# Substitutions in a minibinder against a bacterial guanylate cyclase domain-containing protein

The target was a bacterial guanylate cyclase domain-containing protein.

Target sequence: MNNHKRKLAAIVFTDIVGFTKLTAENQSEASILLTEQRNLLRPIVDSHGGSWLKEMGDGLLLIFDTVTDAVNCTIKIQEAAMKIEHLILRIGY

Starting binder: MKVFMIRRRIPASPSVSVEEVIELAKDFVRELKEKYGRPYSLVFAFGEDIEIILIGNDLGPGKPPIEEGSEEYLEIERAFDRFVESIAALQ

Predicted complex (target, then binder):
């Protein structure tokens, strides 16, 4: 049936940096970490055809046309999360 | 590096509030990160039903990998099931 061929929409929510905890201690360092998160993740999202819909403080809201792209992108985001965790340790937070 | 993934599927309803789903999602991934020290992501796939996928890294700083069937895995799975039930209750 034609309804079974409708395009799927996938929404991804992820929270890596823990922005709420960072902003309570140092806003300048929190801004640096969020900028690094954006620089690291934006190319990954773009390469998977995702839309960077909203930064929600300590989280990201992303939209994809297919669940396959959403899952593949999210896997890459989770792999990249280790770089962000090492950055947090480097700045002493 | 391995990702850790749990999938669930629930019936779709046209009355689902995306804003309430997002707020529940924020609370859930924050709770998991605080408790287990690892970042988590949620994928919501909308089609004939809603597929909800929890994705996380099975490695964290100073922590052993999460193995399927381990106590930590089962705790996360039970928490995810409660979260999925909360989403279903919005419908």
């Amino acid at each position: 049936m034609n309804n079974h061929k409708r395009k799927l929409a996938a929404i991804v929510f992820t929270d890596i940096v823990g922005f709420t905890k960072l902003t309570a201690e140092n806003q300048s360092e929190a801004s640096i970490l969020l900028t690094e998160q954006r620089n690291l993740l934006r190319p990954i999202v773009d390469s998977h055809g995702g839309s960077w819909l909203k930064e929600m403080g300590d989280g990201l809201l992303l939209i994809f046309d297919t669940v396959t792209d959403a899952v593949n992108c999210t896997i890459k985001i989770q792999e990249a999360a280790m770089k962000i965790e090492h950055l947090i340790l480097r700045i002493g937070y | 590096m391995k990702v850790f993934m749990i999938r669930r599927r629930i019936p779709a309803s046209p009355s689902v509030s995306v804003e309430e789903v997002i707020e529940l999602a924020k609370d859930f991934v924050r709770e998991l990160k605080e408790k287990y020290g690892r970042p988590y992501s949620l994928v919501f796939a909308f089609g004939e039903d809603i597929e909800i996928i929890l994705i996380g890294n099975d490695l964290g700083p100073g922590k052993p990998p999460i193995e399927e069937g381990s106590e930590e895995y089962l705790e996360i799975e039970r928490a995810f099931d409660r979260f999925v039930e909360s989403i279903a209750a919005l419908q």

All structures and binding outcomes described here came from computed models of the complex, and none was measured.

## 1. Glu48→Trp

The first substitution replaced binder Glu48, a loop residue without steady target contact. The modelled interface was essentially unchanged, so the starting design remained the reference. Trp48 hydrogen-bonded to target Asn3 and lay against Arg6, but these peripheral contacts apparently added little.

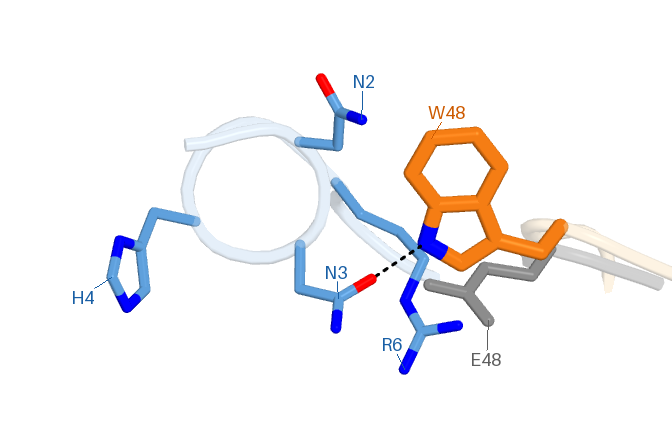
Glu48→Trp near target Asn3 and Arg6, with the old side chain gray, the new one orange and target residues blue. Dashes in these pictures mark polar contacts in a single prediction; the discussion ignores those that don't recur across predictions.

## 2. Arg30→Phe + Phe44→His + Ile55→Leu

Binder Arg30 grazed target Asp58, Phe44 paired backbones with target Ile11, and Ile55 rested on target Val71 and Thr74. The modelled interface deteriorated. His44 kept the pairing, but Leu55 held only Thr74, and binder Lys33 lost its salt bridge to target Glu85. Looser packing against the target helix may have contributed.

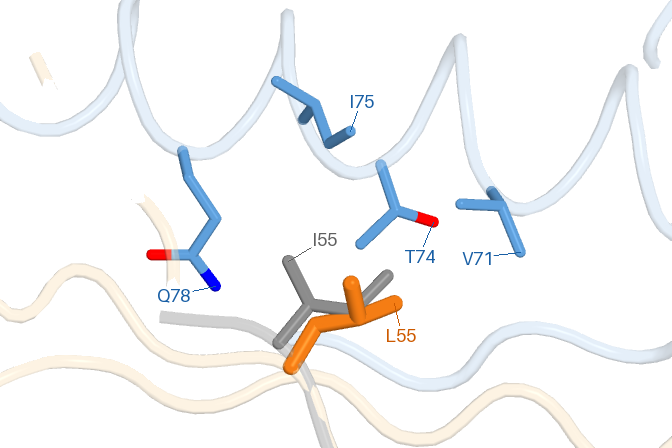
Ile55→Leu beside target Val71, Thr74, Ile75 and Gln78.

## 3. Met5→Leu

Met5, on the binder's first strand, lay across target Val71 and Ile75. Leucine left the modelled interface about level, and the reference stood. The shorter side chain only brushed Val71, suggesting that methionine's full reach was dispensable.

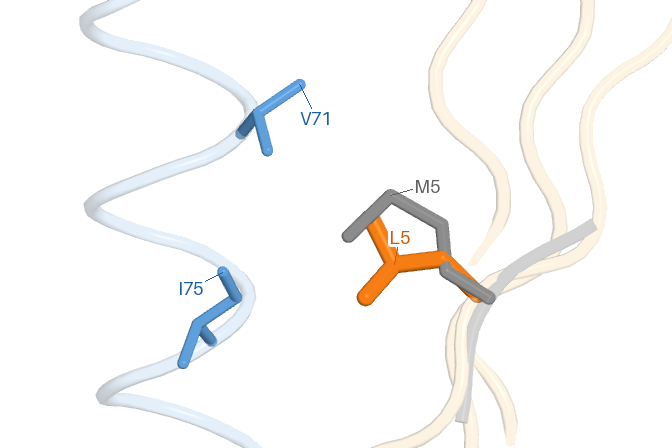
Met5→Leu facing target Val71 and Ile75.

## 4. Lys26→Arg + Arg30→Tyr + Leu42→Gly + Glu48→Lys

Binder Lys26 contacted target Phe13, whose backbone paired with binder Leu42; Arg30 skimmed target Asp58, and Glu48 was free. This variant had a poorer modelled interface. Arg26 retained Phe13, but Gly42 bonded to target Ile11 instead. Glycine's flexibility may have unsettled the pairing strand, though it was not tested alone.

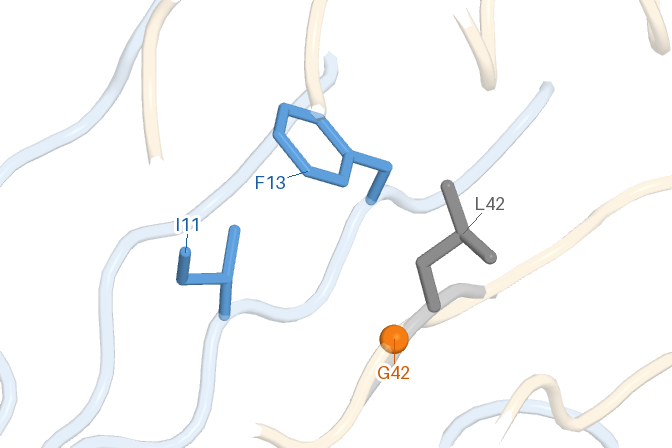
Leu42→Gly alongside target Ile11 and Phe13.

## 5. Val29→Gln + Phe44→Tyr + Gly47→Pro

In the reference, Val29 sat on target Phe13, Phe44 paired with target Ile11, and Gly47 grazed target Leu8. The modelled interface deteriorated sharply. Gln29 hydrogen-bonded to the Phe13 backbone and Tyr44 stayed paired, but binder Ile22 lost target Met56 and binder Lys26 lost Phe13. A rigid proline or a polar glutamine could have disturbed the fit.

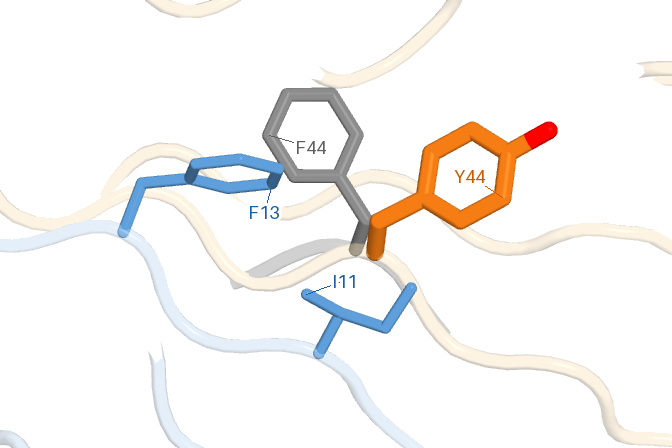
Phe44→Tyr beside target Ile11 and Phe13.

## 6. Ala25→Val + Ala45→Lys + Ile53→Val

Binder Ala25 lightly touched target Phe13, Ala45 sat against target Val67, and Ile53 brushed target Val67 and Val71. A large deterioration of the modelled interface followed. Val25 engaged Phe13, Val53 lost contact, and Lys45 remained against Val67. Placing a long, charged residue on that nonpolar patch was a plausible cause.

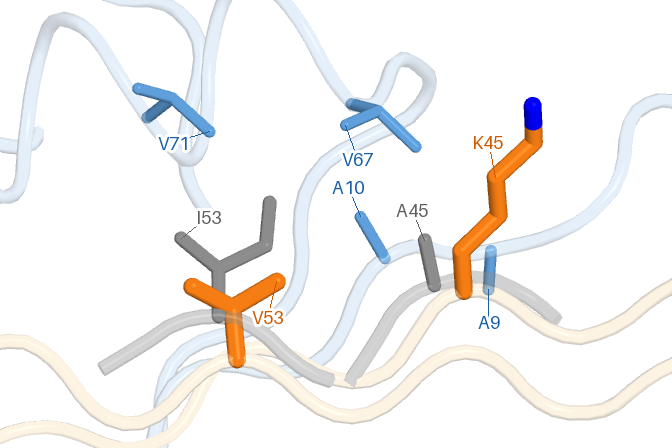
Ala45→Lys + Ile53→Val near target Ala10, Val67 and Val71.

## 7. Ala25→Leu + Arg30→His + Pro39→Glu + Gly56→Leu

Binder Pro39 rested on target Ile16, while Ala25, Arg30 and Gly56 grazed target Phe13, Asp58 and Gln78, respectively. Together the substitutions worsened the modelled interface. Leu25 gained packing against Phe13, but Glu39 sat close to target Asp15 and Glu85, where repulsion between carboxylates probably counted against it.

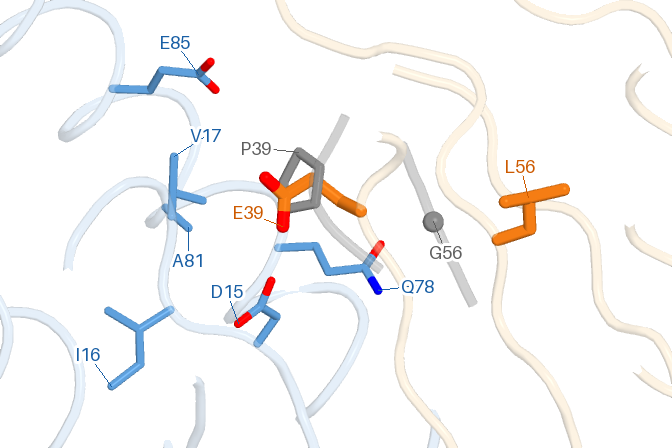
Pro39→Glu + Gly56→Leu among target Asp15, Ile16, Gln78 and Glu85.

## 8. Met1→Ser

The binder's N-terminal methionine lay against target Glu79 and Met82. With serine there, the modelled interface improved, and this variant became the reference. Ser1 made no steady contact, but binder Pro61 now met target Glu85, and binder Lys26 reached target Met56. Removing terminal bulk may have let the binder settle better.

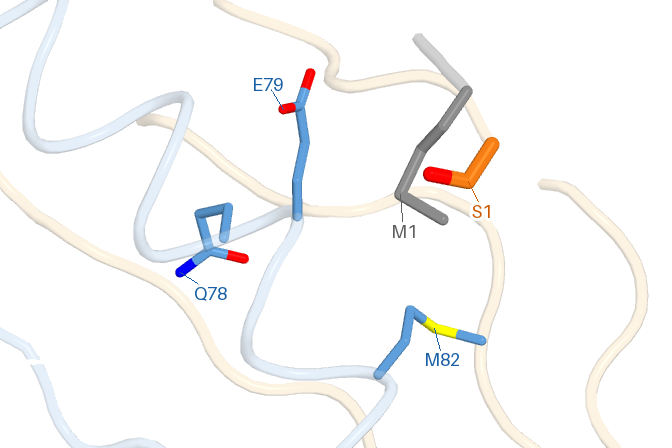
Met1→Ser near target Gln78, Glu79 and Met82.

## 9. Lys26→Leu + Phe46→Trp + Glu51→Arg + Leu59→Val

Binder Lys26 spanned target Phe13 and Met56, while Phe46 paired with target Ala9 and touched Ile11. Binder Glu51 and Leu59 skimmed target Val67 and Met82, respectively. The modelled interface held steady, and nothing was carried forward. Val59 met Met82 more closely, while Leu26 and Trp46 reproduced the old contacts, suggesting that position 26 did not need its charge.

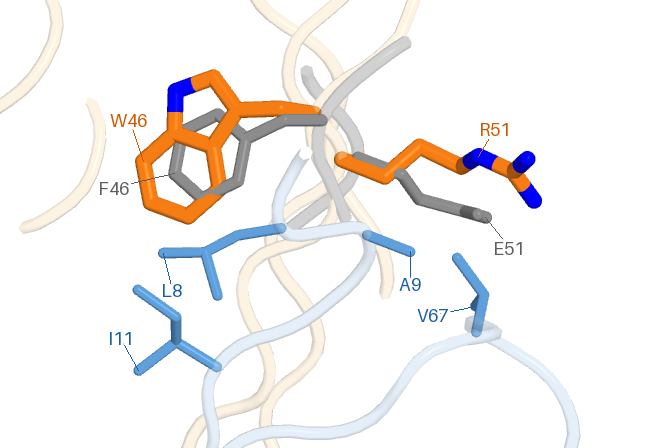
Phe46→Trp + Glu51→Arg near target Ala9, Ile11 and Val67.

## 10. Lys26→Arg + Tyr40→Phe + Phe46→Gly

Binder Lys26 lay on target Phe13 and Met56, the Tyr40 backbone bonded to target Thr14, and Phe46 engaged target Ala9 and Ile11. There was little net change in the modelled interface, so the reference stayed. Arg26 formed a salt bridge with target Asp58, and Phe40 lost the Thr14 bond. Gly46 still paired with Ala9, so its backbone probably mattered more than the missing ring.

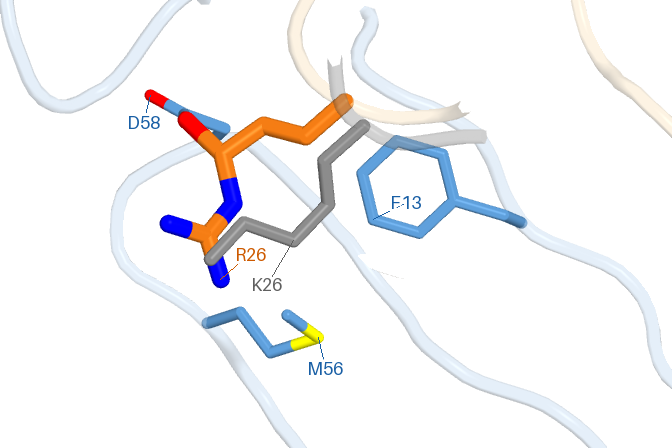
Lys26→Arg among target Phe13, Met56 and Asp58.

## 11. Lys33→Arg + Tyr40→Ser + Leu42→Met + Phe44→Asn

Binder Lys33 bonded to the target Ile16 backbone and bridged to Glu85. The backbones of binder Tyr40, Leu42 and Phe44 bonded to target Thr14, Phe13 and Ile11, respectively. The modelled interface neither improved nor deteriorated, leaving the reference in place. Arg33, Met42 and Asn44 preserved their bonds, and Ser40 paired with target Asp15. Intact strand pairing likely explained the tolerance.

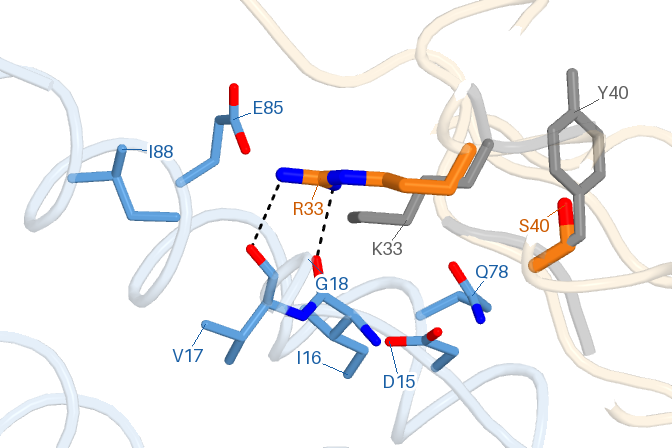
Lys33→Arg + Tyr40→Ser near target Asp15, Ile16 and Glu85.

## 12. Lys26→Arg + Leu42→Phe + Asn57→Leu

Binder Lys26 touched target Phe13 and Met56, Leu42 paired with Phe13, and Asn57 hydrogen-bonded to target Gln78 while contacting Met82. Here the modelled interface deteriorated. Arg26 merely grazed Met56, Phe42 paired with target Ile11 instead, and Leu57 met target Gln78 and Glu79 without hydrogen bonds. Altered pairing and lost polar anchoring were both plausible causes.

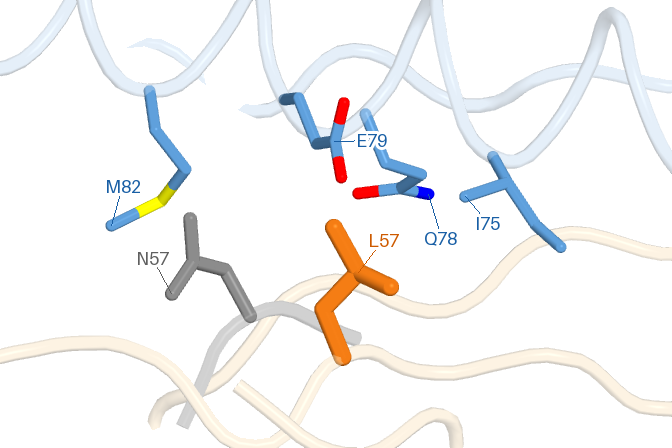
Asn57→Leu beside target Gln78, Glu79 and Met82.

## 13. Met5→Arg + Ala25→Lys + Val29→Ile + Phe44→Trp

Binder Met5 covered target Val71 and Ile75, Ala25 and Val29 bordered target Phe13, and Phe44 paired with target Ile11. The modelled interface became far worse. The binder could not be placed reliably, leaving no contacts to interpret. Arg5 and Lys25 were the likeliest culprits, since both put charge where the reference faced hydrophobic surface.

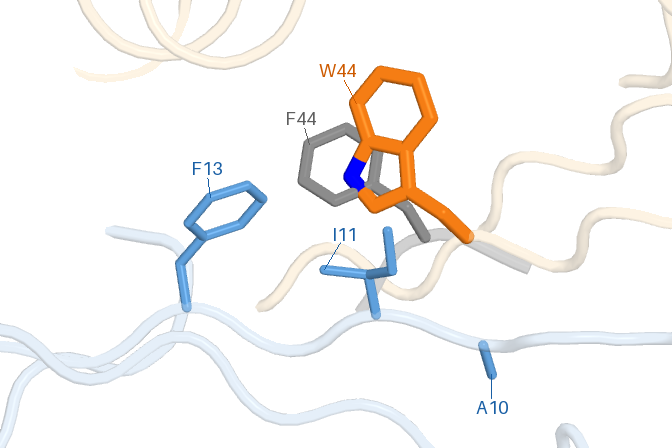
Phe44→Trp with target Ala10, Ile11 and Phe13.

## 14. Val18→Met + Val43→Met + Ile55→Thr

Binder Val18 brushed target Ile11, Val43 fitted against target Val12 and Thr74, and Ile55 also met Thr74. This combination degraded the modelled interface severely. Met18 and Thr55 kept the old contacts, while Met43 spread across target Ala10, Val12, Ala70 and Val71. Methionine may have crowded a valine-sized space, and threonine may have been too polar beside it.

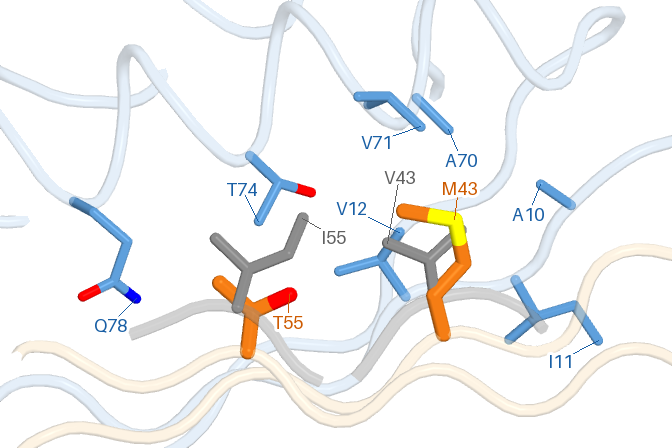
Val43→Met + Ile55→Thr among target Val12, Ala70, Val71 and Thr74.

## 15. Tyr40→Gln + Ala45→Leu + Gly47→Ile

The binder's Tyr40 backbone bonded to target Thr14, Ala45 abutted target Val67, and Gly47 skimmed target Leu8. The modelled interface deteriorated greatly. Gln40 and Leu45 kept their partners, but binder Met5 came away from target Val71 and Ile75. Extra bulk at position 45 possibly wedged the binder's sheet off that helix.

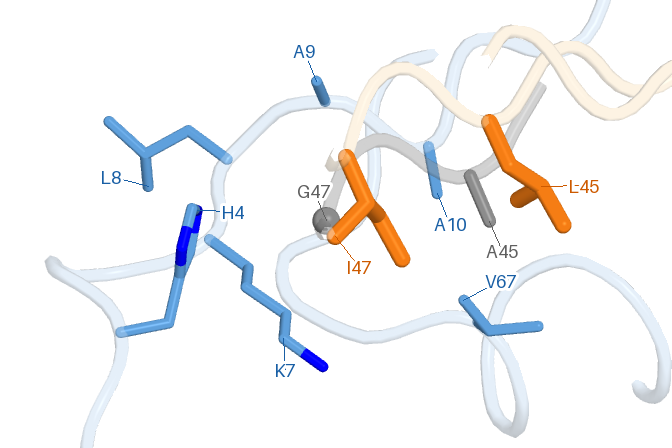
Ala45→Leu + Gly47→Ile near target Lys7, Leu8 and Val67.

## 16. Lys26→Arg + Val43→Glu + Gly60→Gln

Binder Lys26 contacted target Phe13 and Met56, Val43 nestled against target Val12 and Thr74, and Gly60 grazed target Met82. The result was a much poorer modelled interface, with no dependable binding geometry. Arg26 had been tolerated in variant 10, so suspicion fell mainly on burying a carboxylate at position 43.

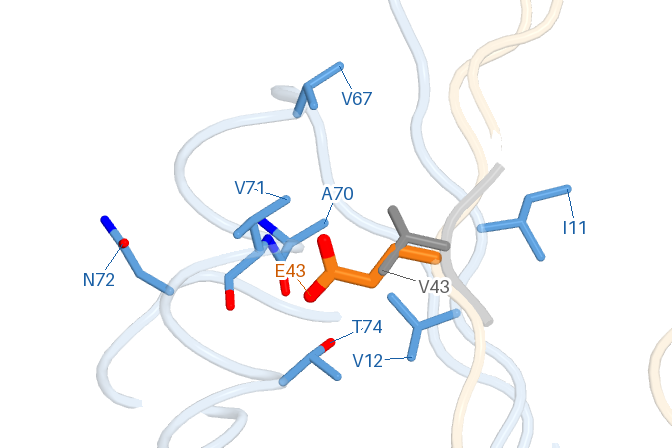
Val43→Glu laid onto the reference pose, near target Val12, Val71 and Thr74.

## 17. Ala25→Leu + Phe44→Trp + Leu59→Gln

Binder Ala25 and Leu59 made only glancing contact with target Phe13 and Met82, respectively, and Phe44 paired with target Ile11. The modelled interface improved, and all three substitutions joined Ser1 in the reference. Trp44 kept the pairing, Gln59 stayed marginal, and binder Leu25 and Val21 closed onto Ile11. Binder Phe46 also reached target Leu8. Fuller hydrophobic cover of this target segment probably helped, although no substitution was isolated.

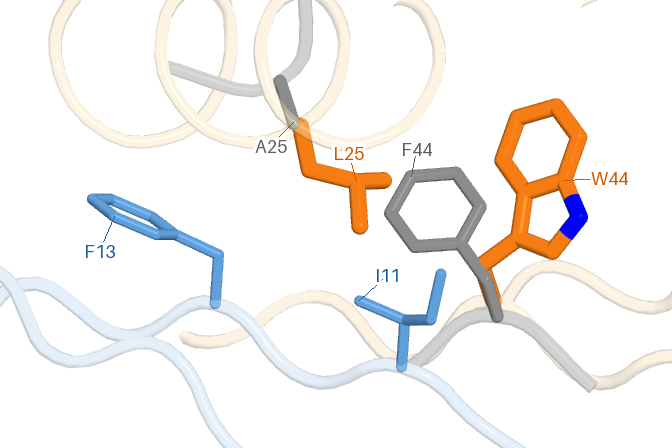
Ala25→Leu + Phe44→Trp around target Ile11 and Phe13.

## 18. Met5→Leu + Leu42→Glu + Trp44→Ile

Binder Met5 touched target Val71 and Ile75, while Leu42 and Trp44 paired with target Phe13 and Ile11. The modelled interface suffered a steep decline. Both pairings survived, but Glu42 lay against the Phe13 side chain, Leu5 lost contact, and binder Val21 and Leu25 left Ile11. Since Met5→Leu alone had been neutral, the new charge or the lost tryptophan bulk seemed more likely responsible.

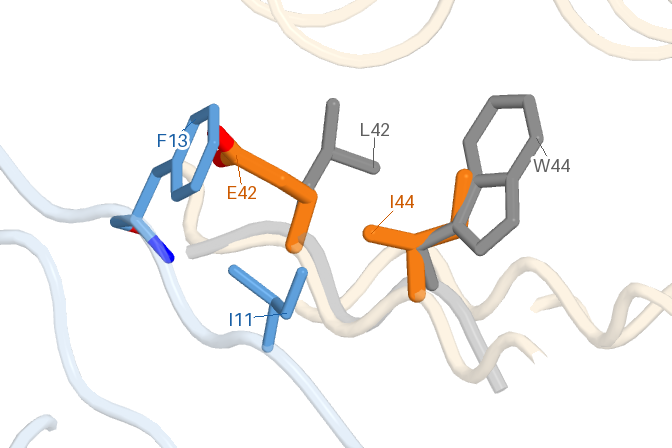
Leu42→Glu + Trp44→Ile alongside target Ile11 and Phe13.

## 19. Glu20→Arg + Leu25→Val + Lys26→Arg + Asp58→Ser

Binder Leu25 rested on target Ile11 and Lys26 on target Phe13 and Met56; the binder's Glu20 and Asp58 had no steady target partners. These substitutions improved the modelled interface and were kept. Val25 turned to Phe13, Arg26 retained both contacts, and binder Lys33 settled against target Ile16 and Gly18. Arg20 and Ser58 stayed out of contact, so any contribution was presumably indirect, perhaps through a more positive overall charge.

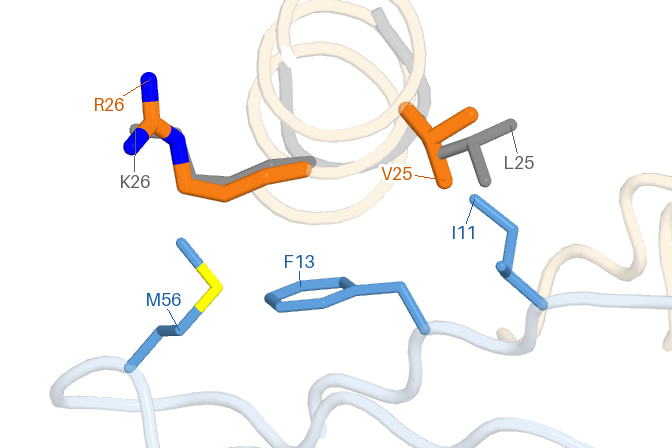
Leu25→Val + Lys26→Arg near target Ile11, Phe13 and Met56.

## What this target wants from a binder

Variant 19 was the best overall, with a confidently predicted interface far better than the starting one. It carried Met1→Ser + Glu20→Arg + Ala25→Val + Lys26→Arg + Phe44→Trp + Asp58→Ser + Leu59→Gln.

Final binder: SKVFMIRRRIPASPSVSVERVIELVRDFVRELKEKYGRPYSLVWAFGEDIEIILIGNSQGPGKPPIEEGSEEYLEIERAFDRFVESIAALQ

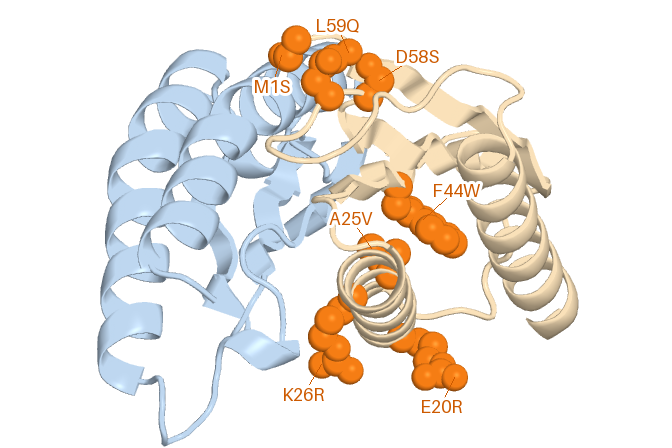
The final complex, with the target pale blue, the binder pale orange and side chains that differ from the start as orange spheres.

The predictions favored a binder strand whose positions 40, 42, 44 and 46 paired backbones with target Asp15, Phe13, Ile11 and Ala9. Between them, compact, nonpolar Val43 and Ala45 fitted against target Val12, Thr74 and Val67, while binder Val3, Met5 and Ile55 covered more of the target helix. On the other face, hydrophobic binder residues at 22, 25, 29 and 44, with a long side chain at 26, covered target Ile11, Phe13, Met56 and Leu61.

Polar anchors completed the model: binder Arg30 with target Asp58, Lys33 with target Ile16 and Glu85, Glu34 with target Phe19 and Thr20, and Ser41 and Asn57 with target Gln78. Serine was preferred to methionine at binder position 1.

The predictions disfavored variants with bulk or charge at binder positions 43 and 45, charge at 5 and 25, glutamate at 39, leucine at 57, or glycine, phenylalanine or glutamate at 42. Each of these came with other substitutions, so the individual liabilities remained inferences.